# Side-chain recognition between a minibinder and a SocA-like Panacea domain

The target was an antitoxin SocA-like Panacea domain-containing protein from Lactobacillaceae, of which the sequence below may represent a single domain. Its binding site, a surface formed from both helices and loops, was paired with a helical minibinder of 64 residues.

Target sequence: MNTTYTVDQVADWYLSHEDMSPKKLQKLLYYAYAWVLTLTNEDSHHLDNRLFNNHFEAWVHGPVLPTIYRKYREYGYHSIPKQVTTPHFTDEIDDILKQVWEEYGNYTADELESITHQEKPWQEARQNVSPLDASSAPINDRTIFDYYMAQSAI

Starting binder: MIIEILEFLQKLKDFIGDKREEAAKLVEKSGSEEIKKYFDVLFDDLDFDVLETYKELKKKYVDN

Predicted starting complex, target first:
Amino acid sequence: MNTTYTVDQVADWYLSHEDMSPKKLQKLLYYAYAWVLTLTNEDSHHLDNRLFNNHFEAWVHGPVLPTIYRKYREYGYHSIPKQVTTPHFTDEIDDILKQVWEEYGNYTADELESITHQEKPWQEARQNVSPLDASSAPINDRTIFDYYMAQSAI
Amino acid sequence: MIIEILEFLQKLKDFIGDKREEAAKLVEKSGSEEIKKYFDVLFDDLDFDVLETYKELKKKYVDN
């Protein structure tokens, strides 16, 4: 599979489930991206399959897509309203998005932040950055693949 | 010239980080989760705007 979607399609899919803060949406987008990358590619040197082409940055409060931040920043820490439209995906991608929702969807935004802070992809991107300093360092796809592949084998 | 401007934006980013550290102490002293949420948004907005300005100017005047 070398099909990509827009990040807006994935965001609308998660927003079709409930009201949620921009922070929670960002973390769900991260885990959707991470698990599609992990479950649809065979090795970290040939990562041809990506859910979308946007790059996550390692912000103070976890992984963030700047384009999504810009789109929803008006909500601050308040909830984005639930969307009525549910975009369609292939059966394979739909199954992964559902599994991400089942695994992560019941966490709060703060709990998801804490989980990402415990994981190598975010930590590696922040290794030379003070905890409260701004950074646009990209979170590395190979590190994402290797980390979550190891998690799924346990 | 553009290099000096980009260096200034890096210094501004560092200054915002210093103030974020100071703000974190005030938030802790306040004991208020609501004030924490306001400050988290404020500093995320400042960081975003400075870093995006840096990226735009670098793209336009250095990477072009």

On the target, helices supplied Lys23, Pro66, Tyr69, Arg70, Arg73 and Asp110 to the site. Loops supplied Trp59, Val60, His61, Gly76, Tyr77, Ser130 and the stretch from Leu132 to Ser136. The binder's second helix made most of the contacts, while its first helix reached the loops around His61 and Ala134.

Every gain, loss and absence of change described here, like every structure, was estimated by computation rather than measured. Each mutant was compared with its parent, meaning the best design at that point.

## 1. F48Y and K55R

The paired substitutions F48Y and K55R were predicted to be harmful, and the parent was kept. Binder Phe48 had lain against Trp59, Pro66, Tyr69, Arg70 and Arg73 of the target. Tyrosine gained a hydrogen bond to Arg70 but lost contact with Pro66 and Arg73, and the salt bridge from binder Glu52 to Arg70 disappeared. At position 55, arginine preserved the lysine's salt bridge to target Glu57. The new hydroxyl may have unsettled the packing, although the two changes were not separated.

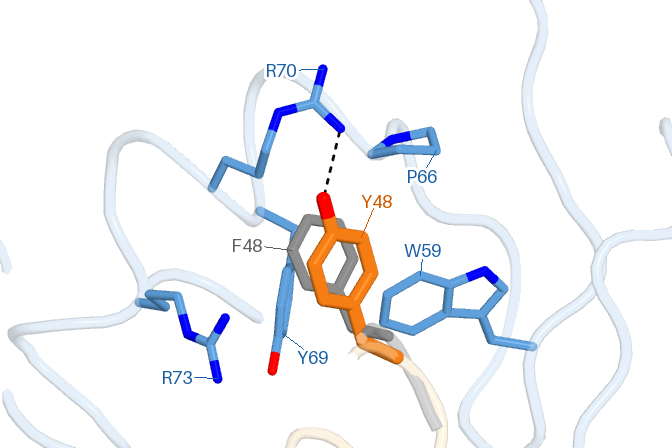
The F48Y substitution, with the old side chain in gray, the new one in orange, and target Trp59, Pro66, Tyr69, Arg70 and Arg73 in blue. The close-ups each come from a single predicted structure, whose polar contacts are dashed; the text counts only contacts that most of the models share.

## 2. Y38L

Y38L was strongly disfavored by the calculation and was discarded. In the parent, binder Tyr38 rested against target Tyr77, but the mutant could not be placed reliably on the target. Leucine lacks both the flat ring and the polar group of tyrosine, which suggested that hydrophobicity alone was insufficient here.

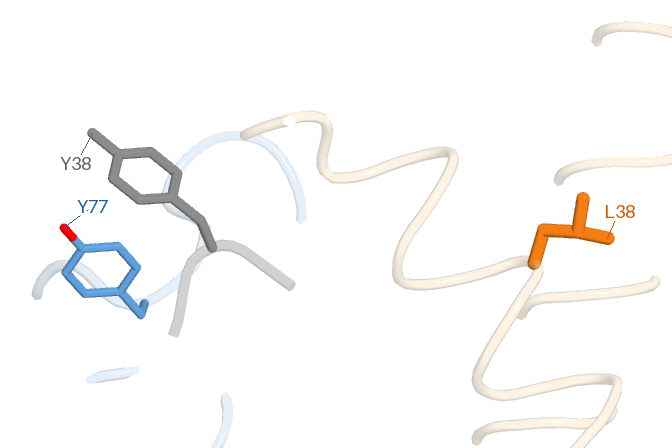
Y38L beside target Tyr77, with the mutant superimposed on the parent's pose.

## 3. K13M

K13M, in the first helix, was predicted to be harmful and was not retained. Binder Lys13 had packed against target Ala134, which methionine only grazed. In addition, binder Asp14 now lay near the similarly charged Asp133 of the target. Removing the lysine may therefore have cost both some packing and a positive charge that tempered two neighboring acids.

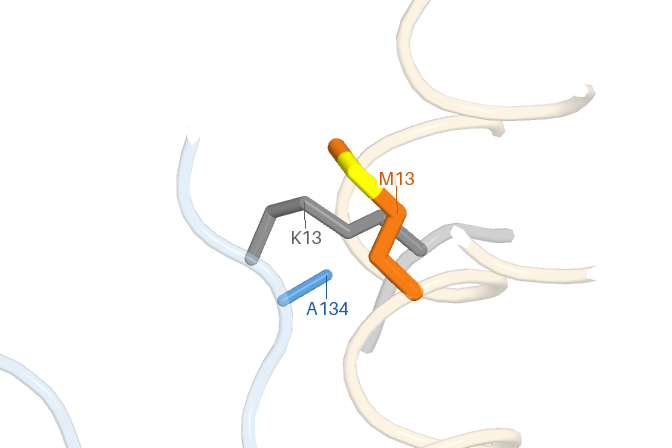
K13M shown with target Ala134.

## 4. Y38H

The substitution Y38H was predicted to be harmless, but it offered no clear gain and the parent stood. Histidine maintained the packing against target Tyr77 and added a hydrogen bond to it. Set beside the leucine result, this implied that a smaller side chain was acceptable if it remained aromatic or able to form a hydrogen bond.

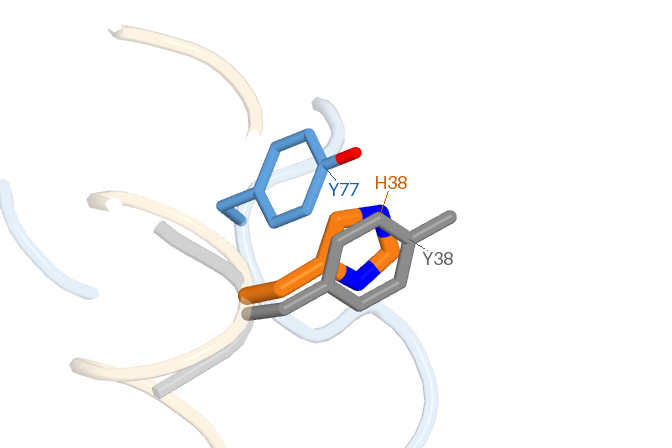
Y38H next to target Tyr77.

## 5. R20W

Replacing arginine with tryptophan, R20W, was predicted to be very harmful, so the arginine stayed. Binder Arg20 had lain against target Val60 and Leu132 while hydrogen bonding to His61. No dependable binding geometry emerged for the mutant. A rigid indole probably could not reproduce the combination of a slender, flexible stem and a polar tip.

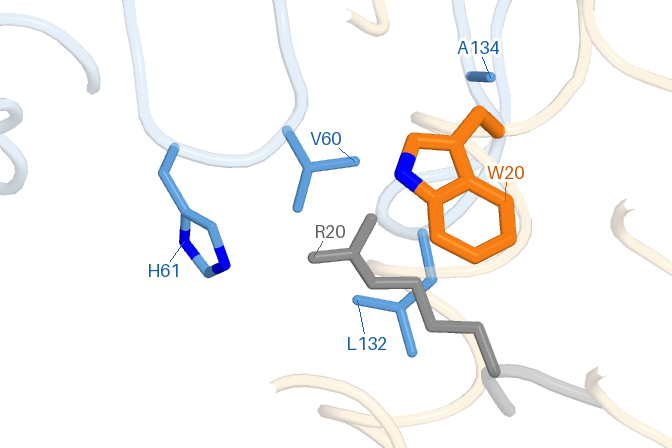
R20W overlaid on the parent's pose, among target Val60, His61, Leu132 and Ala134.

## 6. V41L and L51H

Together, V41L and L51H were heavily disfavored by the calculation, and neither was kept. Binder Val41 had fitted against target Gly76 and Tyr77, and binder Leu51 against target Ala134 and Ser135. The mutant's position on the target was uncertain. Extra bulk at the first patch or greater polarity at the second could have spoiled a close fit, but the pair did not reveal which mattered.

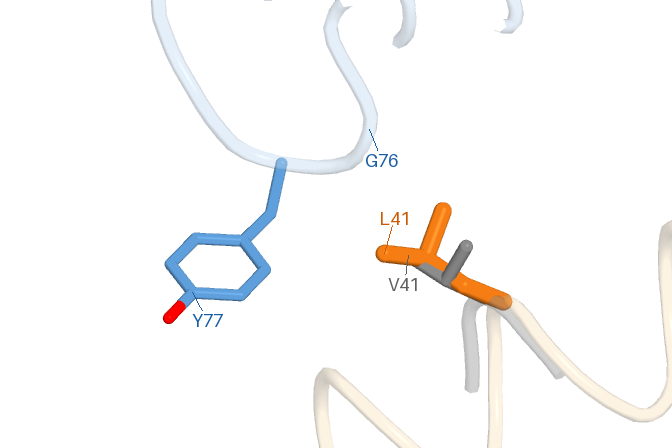
V41L with target Gly76 and Tyr77.

## 7. E34D and E52D

E34D and E52D, each shortening an acidic side chain by one methylene, were jointly predicted to be harmful and were dropped. Binder residue 34 still made only glancing contact with target Tyr77, and residue 52 retained its salt bridge to target Arg70. Elsewhere, binder Asp44 and Phe48 lost their packing against target Tyr69 and Arg73, respectively, and binder Asp14 approached target Asp133. A small shift of the binder, perhaps to accommodate the shorter salt bridge, could account for these changes.

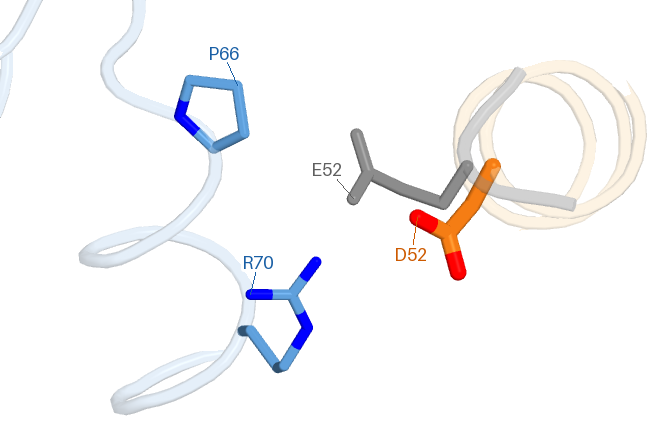
E52D near target Pro66 and Arg70.

## 8. F48E

For F48E the predicted effect was severely harmful, and phenylalanine was retained. The mutant had no well-defined docked arrangement. Although target Arg70 and Arg73 offered complementary charges, the original ring had also touched Trp59, Pro66 and Tyr69. A carboxylate presumably could not replace that broad contact, and would be costly to withdraw from water.

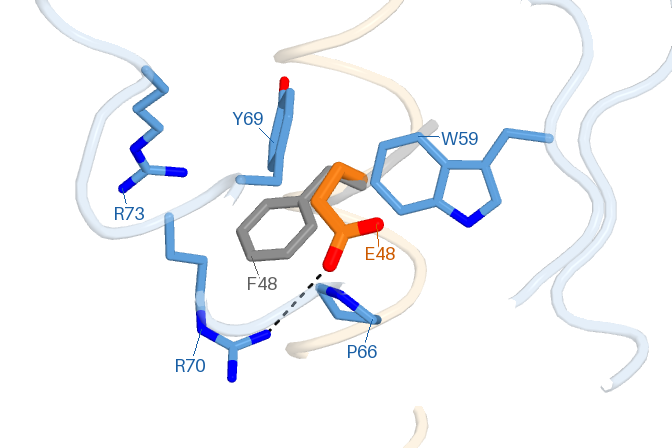
F48E amid target Trp59, Pro66, Tyr69, Arg70 and Arg73.

## 9. L51P

The L51P mutant was strongly disfavored by the calculation and was set aside. Whereas binder Leu51 had met target Ala134 and Ser135, the proline mutant gave no trustworthy complex. Proline lacks the amide hydrogen needed for regular helical bonding, so it may have distorted the second helix as well as removing a nonpolar contact.

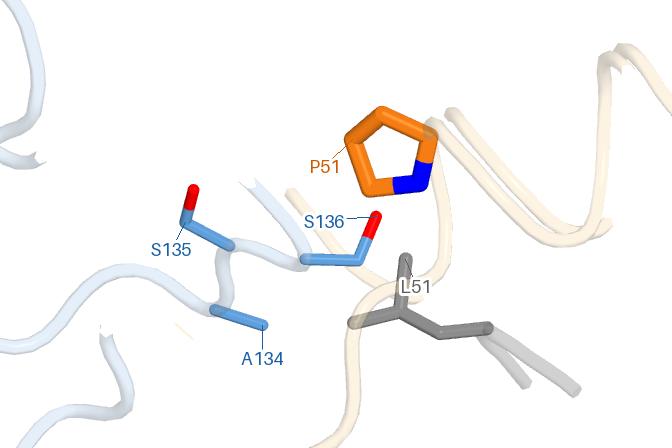
L51P placed on the parent's pose, beside target Ala134, Ser135 and Ser136.

## 10. G17S

G17S was predicted to be essentially neutral and was not adopted. Binder Gly17 scarcely reached target Leu132 and Asp133, whereas serine touched Asp133 and formed a hydrogen bond with it. That bond may have done little more than replace those that both groups would otherwise make with water.

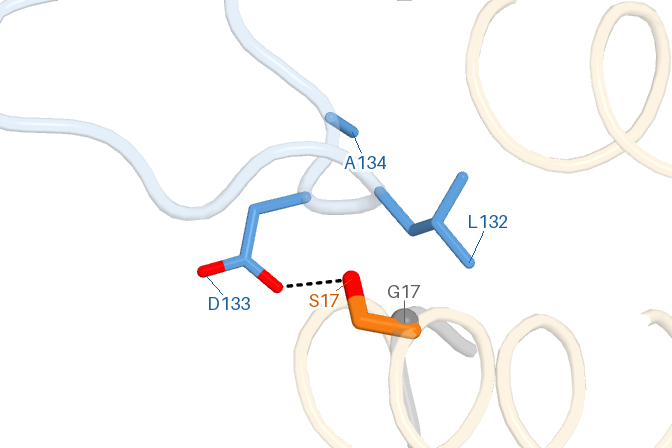
G17S opposite target Leu132, Asp133 and Ala134.

## 11. D44Q

D44Q was predicted to be helpful, and this mutant became the parent. Binder Asp44 had packed against target Tyr69 alone, while the longer glutamine also reached Trp59. Binder Glu34 gained a hydrogen bond to target Tyr77. In exchange, binder Asp45 lost a backbone hydrogen bond with target Tyr69, and binder Phe48 lost contact with target Pro66 and Arg73. A neutral amide plausibly suited the two aromatic neighbors better than a short, charged carboxylate did.

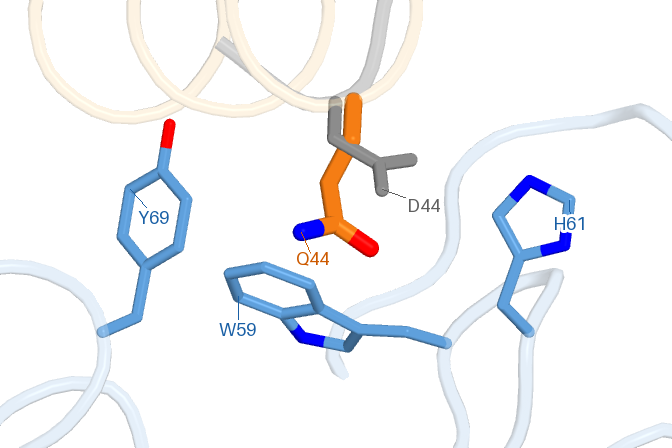
D44Q with target Trp59, His61 and Tyr69.

## 12. K37F

Introducing K37F was predicted to be highly harmful, and the parent was unchanged. In that parent, binder Lys37 lay along target Tyr77 and formed a salt bridge with target Asp110. With phenylalanine, the binding mode could not be established. A phenyl ring might in principle pack against tyrosine, but it has neither the charge nor the flexibility of lysine, and either loss could have mattered.

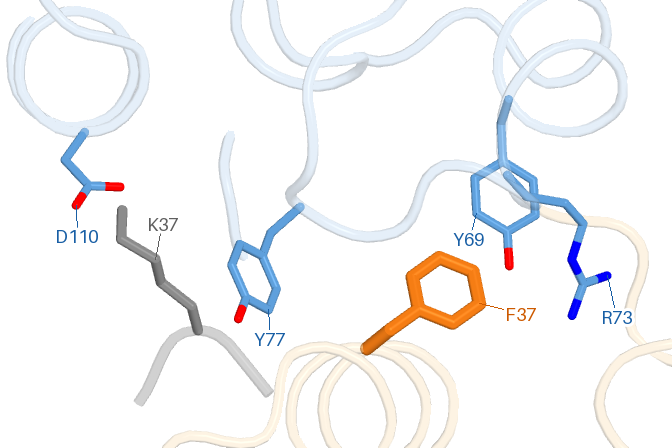
K37F superimposed on the parent's pose, with target Tyr69, Arg73, Tyr77 and Asp110.

## 13. G17K

The substitution G17K was favored by the calculation and was carried forward alongside D44Q. The new lysine packed against target Asp133, which glycine had hardly touched. One helical turn away, binder Lys13 gained a salt bridge to Asp133 and a hydrogen bond to the backbone of target Ala134. Since serine had also contacted Asp133 without benefit, the advantage probably came from the added positive charge or from the closer engagement of Lys13.

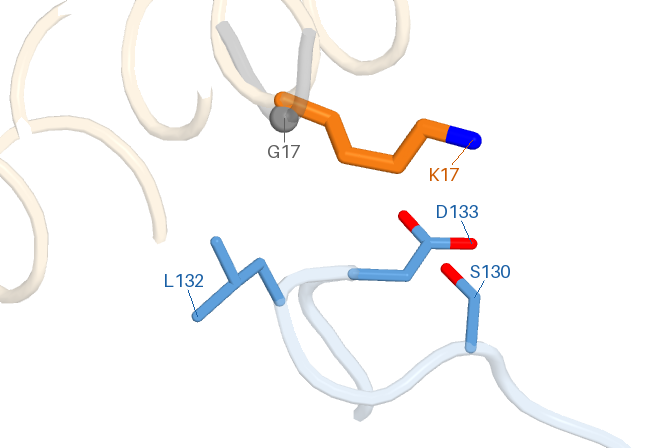
G17K facing target Ser130, Leu132 and Asp133.

## 14. Q44D

The reversion Q44D was predicted to be harmful, so glutamine remained. Aspartate kept its contact with target Tyr69 but no longer reached Trp59. Binder Asp45 recovered the backbone hydrogen bond with Tyr69, binder Phe48 again touched target Pro66, and binder Asp40 gained a hydrogen bond to target His61. These additions apparently did not compensate for losing a neutral side chain that spanned both aromatic rings.

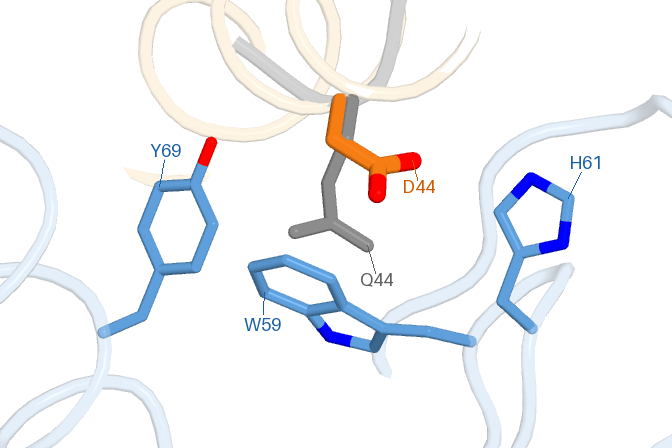
Q44D beside target Trp59, His61 and Tyr69.

## 15. D40E

D40E was neither favored nor disfavored to any clear degree by the calculation, and aspartate was kept. Both side chains packed against target His61. The longer glutamate formed a salt bridge with target Lys23, but also came close to target Asp110 and Glu113. On this patch of mixed charge, attraction and repulsion may have roughly cancelled.

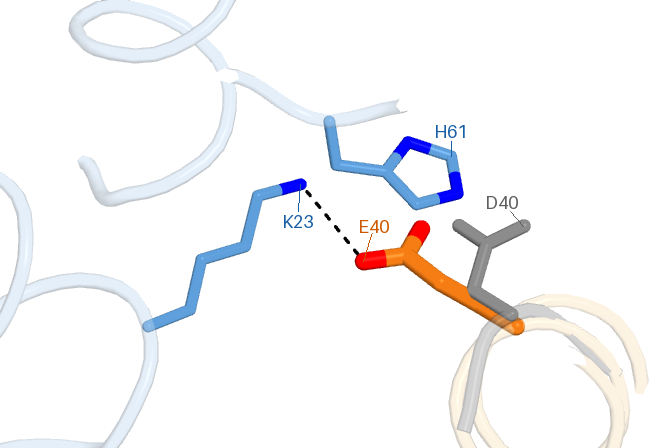
D40E with target Lys23 and His61.

## 16. K36R and Y38E

The combination of K36R and Y38E was predicted to be helpful, and both entered the parent. Binder Lys36 had only brushed target Asp110, whereas arginine formed a salt bridge with it, despite approaching the positive Lys23 of the target. Binder Glu38 preserved the packing against target Tyr77 and added a hydrogen bond, as histidine had done. Neither substitution could be credited alone, but in this setting position 38 evidently did not require an aromatic ring.

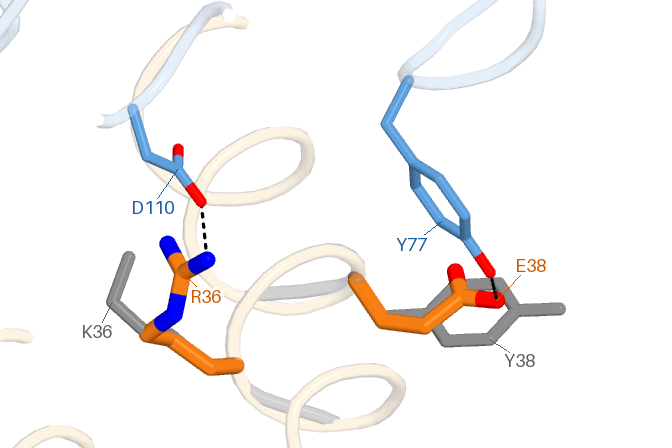
Y38E and K36R with target Tyr77 and Asp110.

## 17. Q44D in the presence of Arg36 and Glu38

Made in the updated parent, Q44D was again disfavored by the calculation and was rejected. The contact with target Trp59 vanished, as did a hydrogen bond from binder Lys55 to target Ser136. Binder Asp45 regained its backbone hydrogen bond with target Tyr69, and binder Phe48 its packing against target Pro66 and Arg73. Glutamine was thus preferred to aspartate in three backgrounds, which strengthened the inference that reaching Trp59 with an uncharged group was valuable.

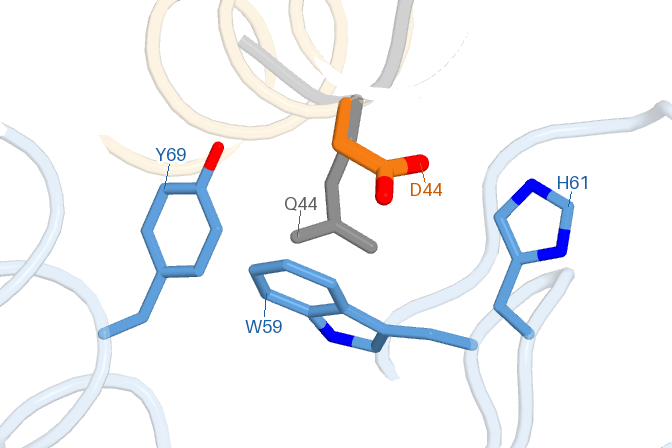
Q44D and the neighboring target residues Trp59, His61 and Tyr69.

## 18. E38I and L51T

The mutant carrying E38I and L51T was predicted to be much worse than its parent, and this harmful pair was discarded. Binder Ile38 still touched target Tyr77 but could not hydrogen bond to it. Binder Thr51 gave up the leucine's packing against target Ala134 and merely skimmed Ser136, while binder Lys13 lost its hydrogen bond to the Ala134 backbone. Both new residues are also branched at the beta carbon, which tends to suit helices less well. Either substitution, or both, could have been responsible.

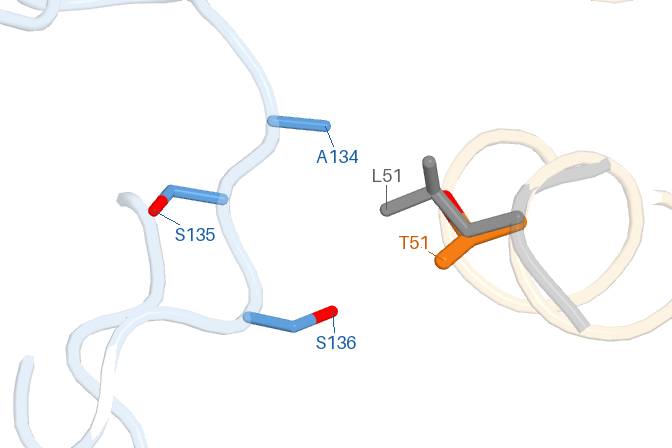
L51T near target Ala134, Ser135 and Ser136.

## The resulting binder

The best design overall was mutant 16, which differed from the starting binder by G17K, K36R, Y38E and D44Q. The calculation favored it by a wide margin over the start, and its interface was predicted with confidence.

Final binder: MIIEILEFLQKLKDFIKDKREEAAKLVEKSGSEEIRKEFDVLFQDLDFDVLETYKELKKKYVDN

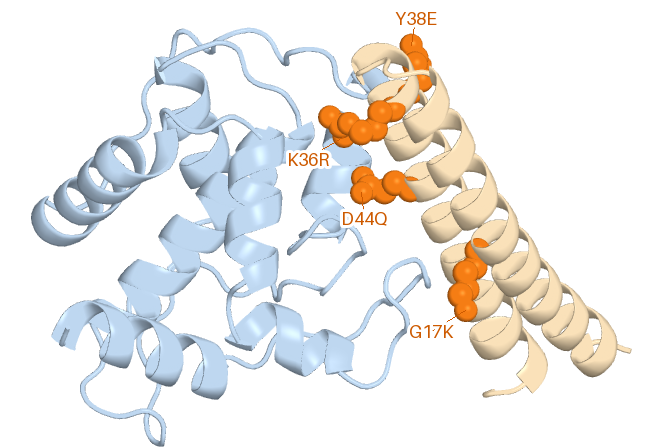
The whole final complex, with the target in pale blue, the binder in pale orange and the side chains that differ from the start as orange spheres.

## What the target asked of a binder

Against target Trp59 and Tyr69, the predictions favored phenylalanine at binder position 48 and glutamine rather than aspartate at 44. Binder Asp45, Asp49 and Glu52 bordered this patch and paired with target Arg73 and Arg70, although their individual contributions were not isolated. Around target Tyr77 and Asp110, the preferred arrangement had Lys37 and Val41 on the binder, with a residue at 38 capable of both packing and hydrogen bonding. Binder Arg36 and Glu38 were favored as a pair.

Along the target loop from Leu132 to Ala134, the predictions favored long, basic side chains from the binder's first helix: Lys13, Lys17 and Arg20, the last also reaching target His61. Binder Leu51 supplied nonpolar packing against the same loop, and every mutant that replaced it fared much worse, though two carried a second substitution.

The calculations argued against aromatic replacements for binder Arg20 or Lys37, removal of the charge at 13, an acid at 48, purely aliphatic residues at 38 and proline within the second helix. An added hydrogen bond or salt bridge did not by itself ensure a predicted gain, and its value appeared to depend on the surrounding charges and on the packing that was preserved.